A phenylalanine in a short helix near the start of the target chain offers a binder a broad aromatic surface, at a site that also includes an exposed strand edge and an acidic helix. The target is a bacterial DUF695 domain-containing protein.

Target sequence: MSFLSRLFDRSAPQPVQDQAVLIYLDGQGLPDEVYTDCDLMTLEEKLEYELGSGKLGVVDGNEVGPREITIFLYGADAEAMVRGIEPILREYPLCNGARVVVRRGAPGAELREFLVEA

Starting minibinder, 71 residues: QELETIEIDVEVDAESRREAYRIGLRIADELAREFDVEVGDMWIRQRKIDGEYYYRFTIRIPAEELRRLRQ

Predicted structure:
């Protein structure tokens, strides 16, 4: 079994009581120059900077599909994470029209969501 | 009526998303050519663990193609 296969299997310890912010970006509906000029990795670096590497939360990767890009953020206080990253969401073009889901507890907890305004 | 799809997961050893995507597209092209299918949607999951990035590429084969191949 390869090392990579183990990384995607369910295993071992789960983090204690984490909150989440899930960012659903429009994967195809923005102008073409946004997708060529506004790199997803640059966005994640900006988000990581605003989250302070573990002070507010972490960027735990992304998933890029045909119509949607998802970025996964986890931390102790989802609302604090939203407040920290909000300027990036408003100003980085790849985030135009994004849907943001805020989970203030473990999976299954109550969600709230909002759209990023252009 | 009951549409089934197959999703093919490929772990890719890549140093960047751009490299992972290029590998995934090449695999999709090879599958399309080798099995005479049209591949459908594709996804890349990326995770960062201890400062390193890891990638999984997923390729969907539509149910219509699966039915065609069975005949």
């Amino acid at each position: 079994m390869s090392f990579l296969s183990r990384l995607f299997d369910r295993s071992a310890p789960q983090p204690v009581q984490d909150q989440a912010v899930l960012i659903y970006l429009d994967g195809q509906g923005l102008p073409d120059e946004v997708y060529t000029d506004c790199d997803l990795m640059t966005l994640e670096e900006k988000l990581e900077y605003e989250l302070g590497s573990g002070k507010l939360g972490v960027v735990d990767g992304n998933e890029v599909g045909p119509r949607e890009i998802t970025i996964f953020l986890y931390g102790a206080d989802a609302e604090a994470m939203v407040r920290g990253i909000e300027p990036i969401l408003r100003e980085y073009p790849l985030c135009n029209g994004a849907r943001v889901v805020v989970r203030r507890g473990a999976p299954g907890a109550e969600l709230r969501e909002f759209l990023v305004e252009a | 009526q009951e549409l089934e799809t197959i999703e093919i997961d490929v772990e890719v050893d890549a140093e960047s998303r751009r490299e992972a995507y290029r590998i995934g597209l090449r695999i999709a092209d090879e599958l399309a050519r080798e099995f005479d299918v049209e591949v459908g949607d594709m996804w890349i999951r990326q995770r960062k663990i201890d400062g390193e990035y890891y990638y999984r590429f997923t390729i969907r084969i539509p149910a219509e193609e699966l039915r065609r191949l069975r005949q």

That phenylalanine is Phe8, and the binder's Glu11 and Arg56 rest against it. The binder's second strand pairs with the target's strand, with backbone hydrogen bonds from Ile44 and Gln46 to the target's Val64 and Asn62. Each candidate mutates the binder and is compared with the running best. All structures and all changes in binding come from computation, not from measurement.

## Candidate 1: Arg56→Tyr

Arg56, on the binder's third strand, leans on the target's Phe8. With tyrosine in its place, predicted binding is weaker. The model finds no reliable placement for the complex, so there are no new contacts to read. One aromatic ring could in principle stack on another, but a rigid ring may fit here less well than a flexible arginine.

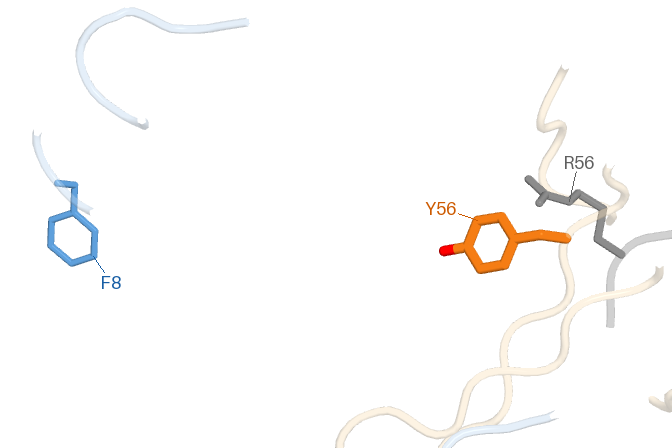
Arg56→Tyr beside the target's Phe8, with the old side chain in gray, the new one in orange and target residues in blue. These views use one predicted model apiece and draw its polar contacts as dashes; the discussion ignores those that don't recur across predictions.

## Candidate 2: Arg56→Ile

The same arginine gives way to isoleucine, a compact hydrophobic residue well suited to strands. This candidate is inferior by the score, and its docking is also uncertain. Suiting a strand is apparently not enough to replace arginine's contact with the target's Phe8.

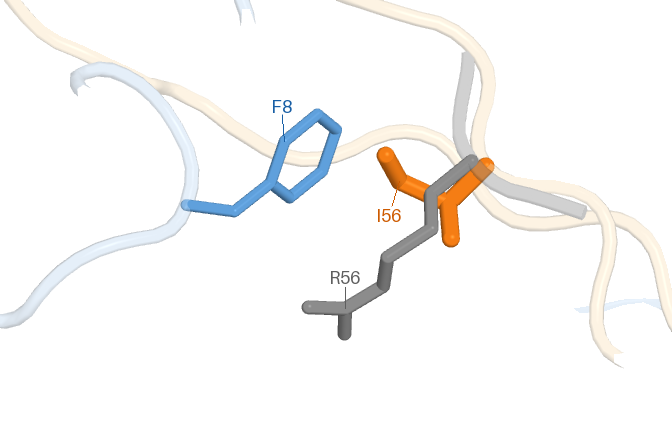
Arg56→Ile near the target's Phe8.

## Candidate 3: Arg45→Asn

On the binder's second strand, Arg45 lies against the target's Glu63 and Phe72. Asparagine is predicted to be damaging. No dependable pose emerges, but a short, neutral side chain would plausibly lose both the reach to Phe72 and the attraction to an acidic surface.

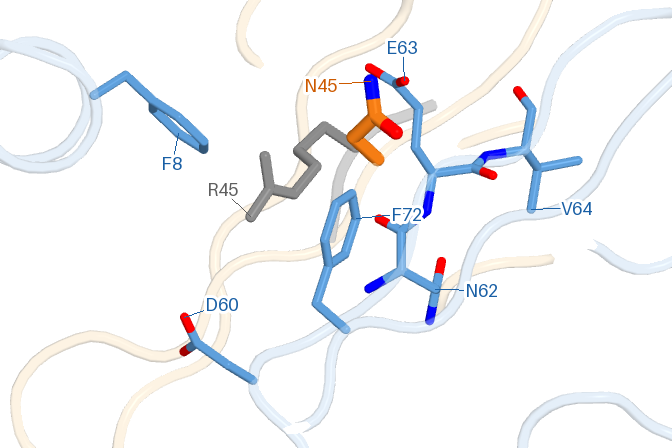
Arg45→Asn with the target's Phe8, Glu63 and Phe72.

## Candidate 4: Arg56→Met

Methionine keeps much of the length and flexibility of the arginine that meets the target's Phe8, but has no charge. It comes out behind in the prediction, again without a trustworthy pose. Since aromatic, branched and flexible replacements all fall short, arginine's charged tip may matter.

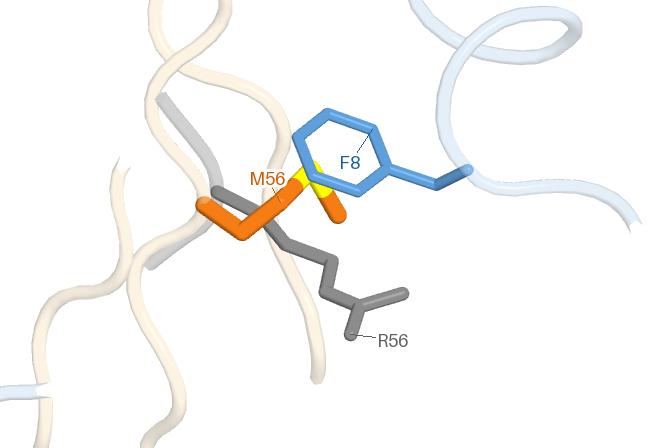
Arg56→Met alongside the target's Phe8.

## Candidate 5: Gln46→Met

The binder's Gln46 sits in the paired strand and hydrogen-bonds to the target's Asn62 twice over, once backbone to backbone. With methionine, predicted binding is much stronger, and this candidate becomes the running best.

Met46 keeps the backbone bond, gives up the other and nestles against the target's Met41. The binder also shifts. Its Arg17 leaves the target's Asn62 to touch Met41 and Glu44 and bond to the backbone of Val59, while its Asp41 lets go of the target's Pro66 and Arg67. The likely gain is hydrophobic burial in place of a polar bond that water could supply equally well, though the new pose may share the credit.

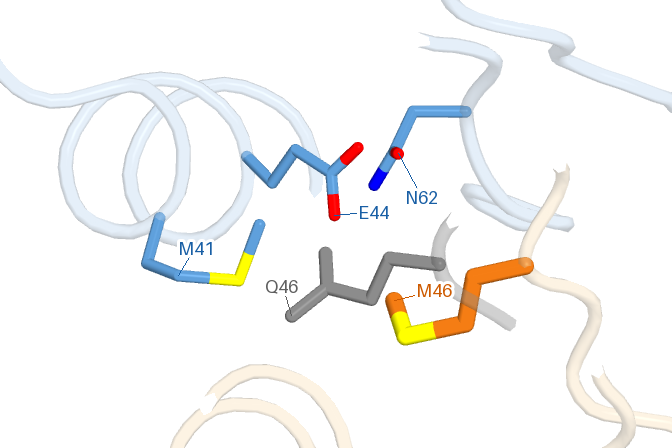
Gln46→Met with the target's Met41, Glu44 and Asn62.

## Candidate 6: Tyr21→Phe

Tyr21, in the binder's first helix, also contacts the target's Met41. Phenylalanine keeps the ring and removes only the hydroxyl, yet the candidate is far inferior by the score. The complex no longer settles into a credible arrangement. The contact with Met41 does not explain why the hydroxyl would matter so much.

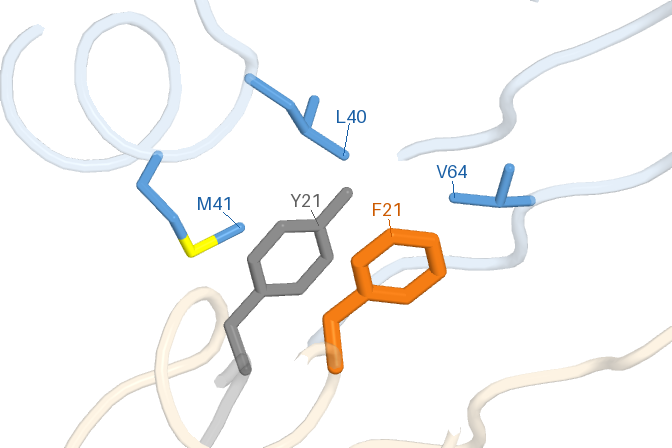
Tyr21→Phe with the target's Leu40, Met41 and Val64.

## Candidate 7: Tyr53→Phe

In the running best, Tyr53 of the binder's third strand has no lasting contact with the target. Removing its hydroxyl is predicted to be advantageous, and Phe53 joins Met46 in the running best.

The new ring has no lasting contact either. Elsewhere, the binder's Trp43 meets the target's Glu68 and its Arg45 bonds to the backbone of the target's Asn62, while its Arg17 stops resting on Met41 and Glu44. The benefit seems indirect, perhaps a change in how the binder's sheet sits.

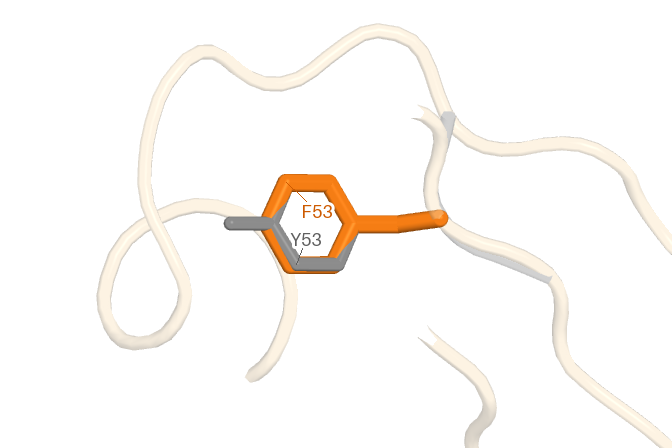
Tyr53→Phe, with no target residue close enough to be drawn.

## Candidate 8: Tyr55→Phe

Two positions along, the binder's Tyr55 only grazes the target's Phe8. The phenylalanine version comes out ahead in the prediction, so the running best now carries Gln46→Met/Tyr53→Phe/Tyr55→Phe.

Phe55 remains at the fringe of Phe8. The binder's Arg18 gains a contact with the target's Met41, and the two contacts just acquired by Trp43 and Arg45 disappear. Again the effect may be a small adjustment of the binder, since no new direct contact accounts for it.

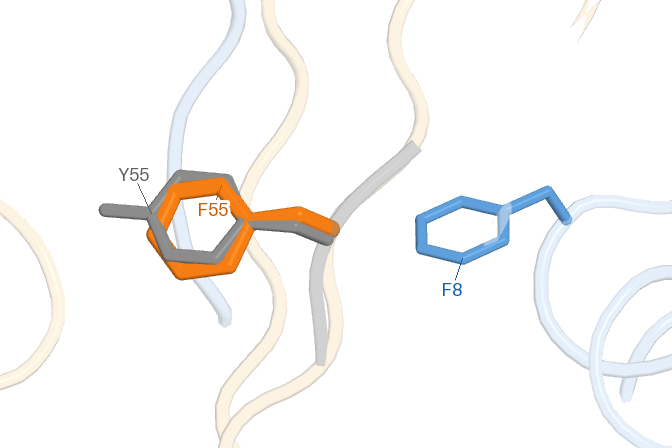
Tyr55→Phe near the target's Phe8.

## Candidate 9: Arg47→Lys

Arg47, on the binder's second strand, does three jobs on the target: it bonds to the backbone of Leu7, touches Phe8 and forms a salt bridge with Asp60. Lysine preserves the charge, but predicted binding is weaker.

Lys47 performs the first two jobs and misses Asp60. The binder's neighboring Lys48 also loses its salt bridge to the target's Glu48. Arginine's broad, forked tip can probably serve several partners at once in a way that a single amino group cannot.

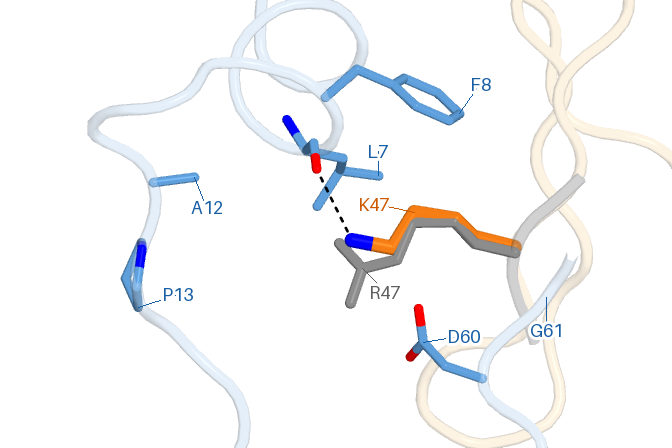
Arg47→Lys with the target's Leu7, Phe8 and Asp60.

## Candidate 10: Arg56→Met

This mutation returns in the setting of the current running best, where the binder's Arg56 still rests on the target's Phe8. The result is inferior by the score. This time the complex can be read, and Met56 has no persistent contact with the target. That supports the idea that arginine's reach or charged tip maintains the contact with the ring.

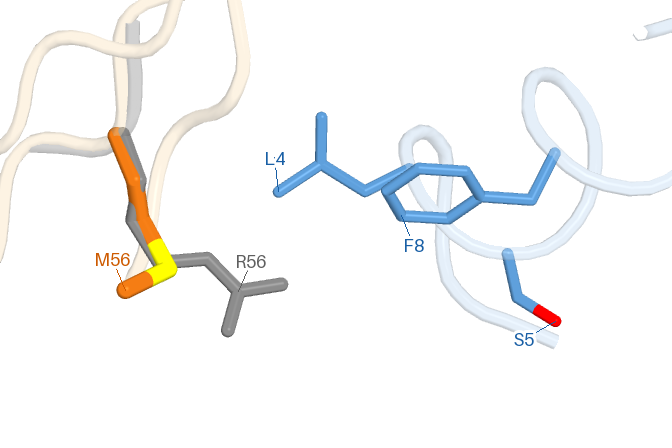
Arg56→Met with the target's Leu4, Ser5 and Phe8.

## Candidate 11: Arg17→His

From the binder's first helix, Arg17 now forms salt bridges with the target's Glu44 and Glu48, lies against Val59 and bonds to its backbone. Histidine comes out behind in the prediction.

Of those contacts, His17 keeps only the backbone bond, and the binder's Lys48 loses its own bridge to Glu48. New bonds from the binder's Arg47 and Arg56 to the target's backbone at Pro13 and Ser5 do not compensate. A shorter, mostly neutral side chain seems a poor partner for two glutamates.

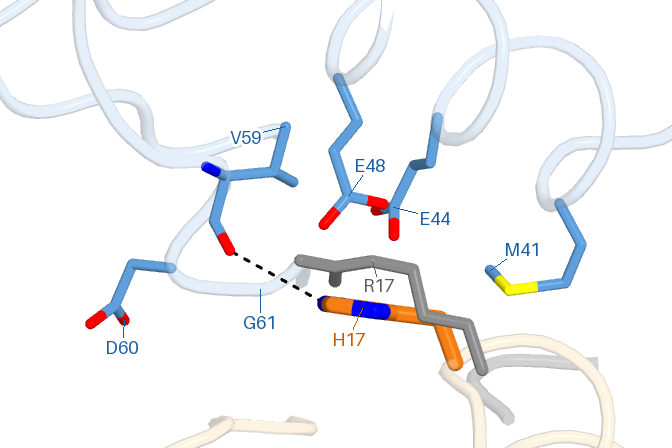
Arg17→His with the target's Glu44, Glu48 and Val59.

## Candidate 12: Arg45→Gln

In the running best, the binder's Arg45 spans the target's Phe8, Glu63 and Phe72. Glutamine, longer than asparagine but also neutral, is predicted to be damaging.

Gln45 retains Phe8 and Glu63 but falls short of Phe72. The binder's Arg56 gains a bond to the backbone of the target's Ser5, while its Arg47 moves against the target's Arg10, bringing like charges together. Lost reach and that repulsion may both contribute.

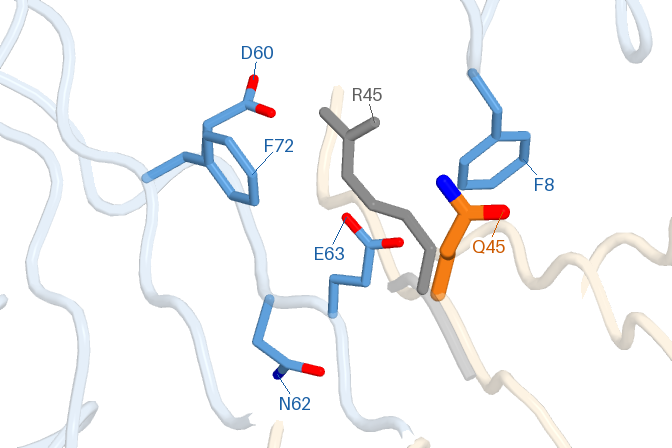
Arg45→Gln with the target's Phe8, Glu63 and Phe72.

## Candidate 13: Asp9→Trp

Asp9, on the binder's first strand, touches the hydrophobic Leu4 of the target. Tryptophan offers much more nonpolar surface, but predicted binding is weaker.

Trp9 finds no stable partner. The binder's Arg45 and Arg47 both lose the target's Phe8, and Arg47 loses its bond to Leu7, although Arg56 gains a salt bridge with the target's Glu63. The bulky ring may displace the helix that carries Phe8.

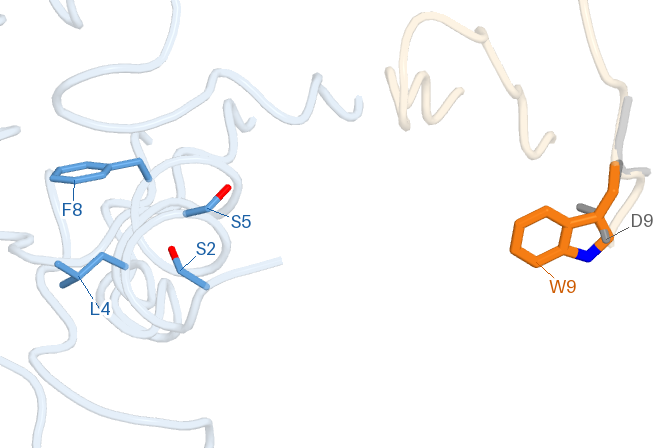
Asp9→Trp with the target's Leu4, Ser5 and Phe8.

## Candidate 14: Arg45→Val

Valine, short and branched, replaces the binder arginine that spans the target's Phe8, Glu63 and Phe72. It comes out far behind in the prediction.

Like glutamine, Val45 keeps Phe8 and Glu63 and loses Phe72, while the binder's Asp9 picks up a contact with Phe8. All three replacements tried here are shorter than arginine and uncharged, suggesting that length, charge or both are needed. The contacts do not show why valine costs more than glutamine.

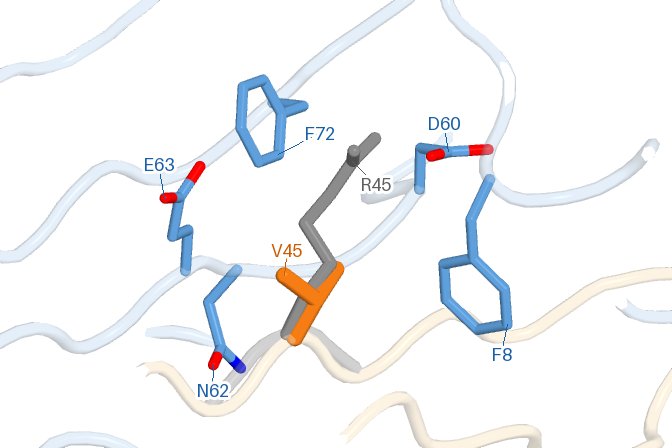
Arg45→Val with the target's Phe8, Glu63 and Phe72.

## Candidate 15: Arg47→Ile

The binder's Arg47 links the target's Leu7 and Phe8 with Asp60, and isoleucine offers purely hydrophobic contact instead. The candidate is inferior by the score.

Ile47 sits against Leu7 and Phe8, and the binder's Asp9 also meets Phe8, but the backbone bond and salt bridge are gone. As with lysine, the bridge from the binder's Lys48 to the target's Glu48 breaks too. Arg47 may therefore help hold this end of the strand in place.

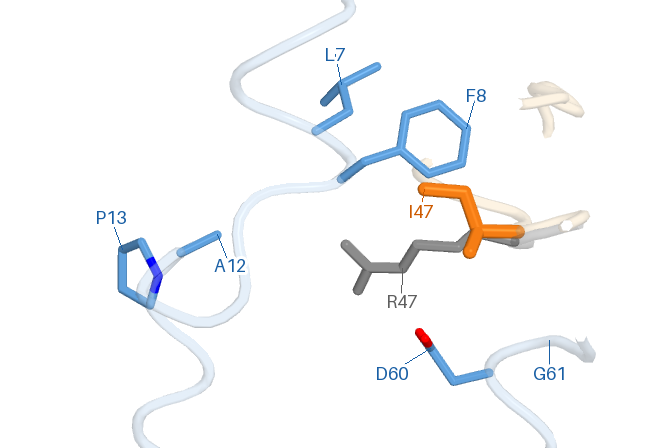
Arg47→Ile with the target's Leu7, Phe8 and Asp60.

## Candidate 16: Arg18→Glu

Arg18, in the binder's first helix, forms salt bridges with the target's Asp39 and Glu45, bonds to Thr42 and touches Met41. Reversing its charge is predicted to be severely damaging.

Glu18 keeps only Met41. The binder's Met46 loses that same target residue, and its Arg17 slips from Val59 toward Met41 and Glu44, with Tyr21 also bonding to the target's Glu44. Repulsion from the acidic patch probably unsettles the surrounding interface.

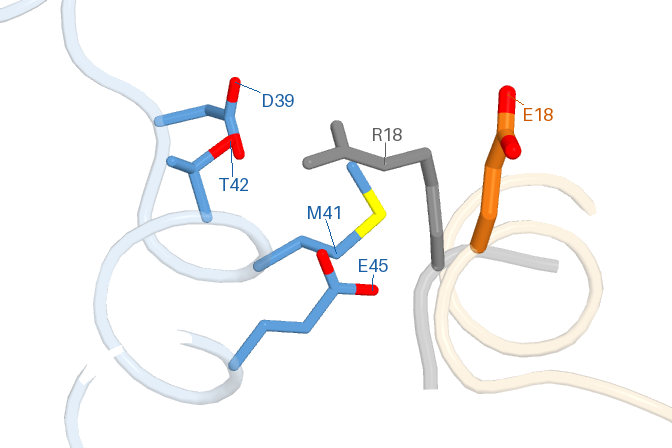
Arg18→Glu with the target's Asp39, Met41, Thr42 and Glu45.

## Candidate 17: Arg17→Leu

Leucine removes all side-chain polarity from the binder residue that engages the target's Glu44, Glu48 and Val59. Predicted binding is much weaker.

Leu17 turns up at a different part of the target, with a backbone bond to Tyr35 and a contact with Leu94, and the binder's Met46 leaves Met41. Histidine at least kept the bond to Val59. With neither that bond nor the salt bridges, the binder appears to lose an anchor for its orientation.

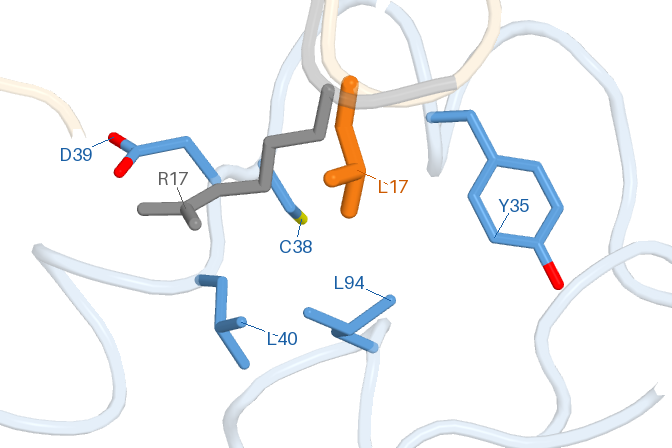
Arg17→Leu with the target's Tyr35, Leu40 and Leu94.

## Candidate 18: Ile44→Tyr

The binder's Ile44 contributes to the strand pairing through a backbone hydrogen bond with the target's Val64. With tyrosine, the design is far inferior by the score.

Tyr44 keeps the bond and even adds side-chain contact with Val64, while the binder's Trp43 reaches the target's Glu68. These contacts do not explain the loss. A large ring may strain the binder's own packing, a reminder that extra contact need not improve a design.

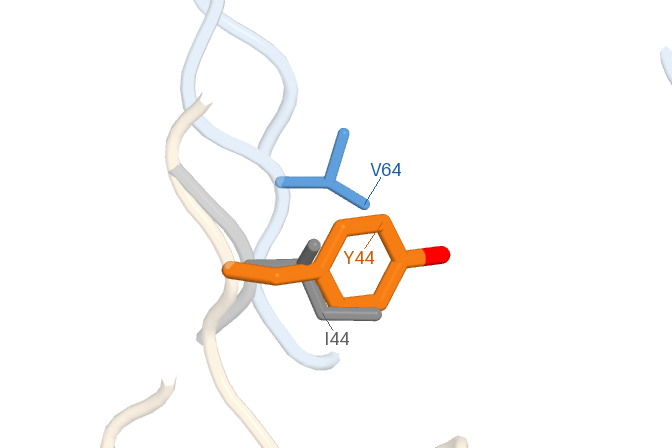
Ile44→Tyr beside the target's Val64.

## What the predictions favor

The best design overall is candidate 8, with Gln46→Met/Tyr53→Phe/Tyr55→Phe. Its predicted binding is much stronger than that of the starting design, and its interface is modelled with confidence.

Final sequence: QELETIEIDVEVDAESRREAYRIGLRIADELAREFDVEVGDMWIRMRKIDGEFYFRFTIRIPAEELRRLRQ

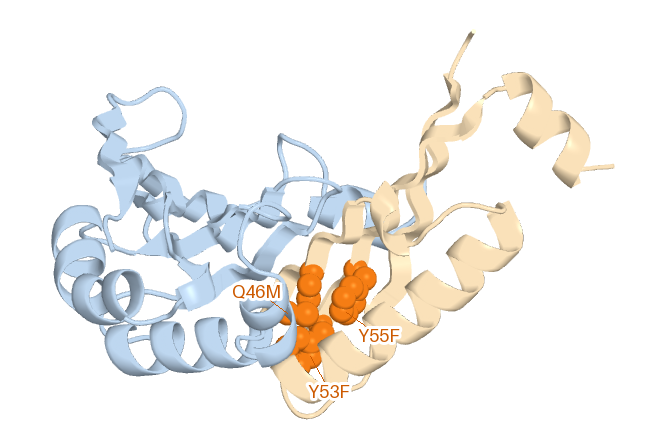
The final complex, with the target in pale blue, the binder in pale orange and the side chains that differ from the start as orange spheres.

The predictions favor a binder strand whose positions 44, 46 and 48 pair with the target's backbone at Val64, Asn62 and Asp60. Methionine at binder position 46, beside the target's Met41, gives the largest predicted gain, and Tyr21 on the same patch is best left with its hydroxyl. Phenylalanine is preferred to tyrosine at binder positions 53 and 55, apparently for indirect reasons.

Around this center, the predictions favor long, positively charged side chains. The binder's Arg17 and Arg18 answer the target's Asp39, Glu44, Glu45 and Glu48. Its Arg45, Arg47 and Arg56 surround the target's Phe8, with Arg45 extending to Phe72 and Arg47 to Asp60. The changes to avoid are shortening or neutralizing these arginines, placing an acid opposite the acidic helix, and adding bulky rings at binder positions 9 or 44.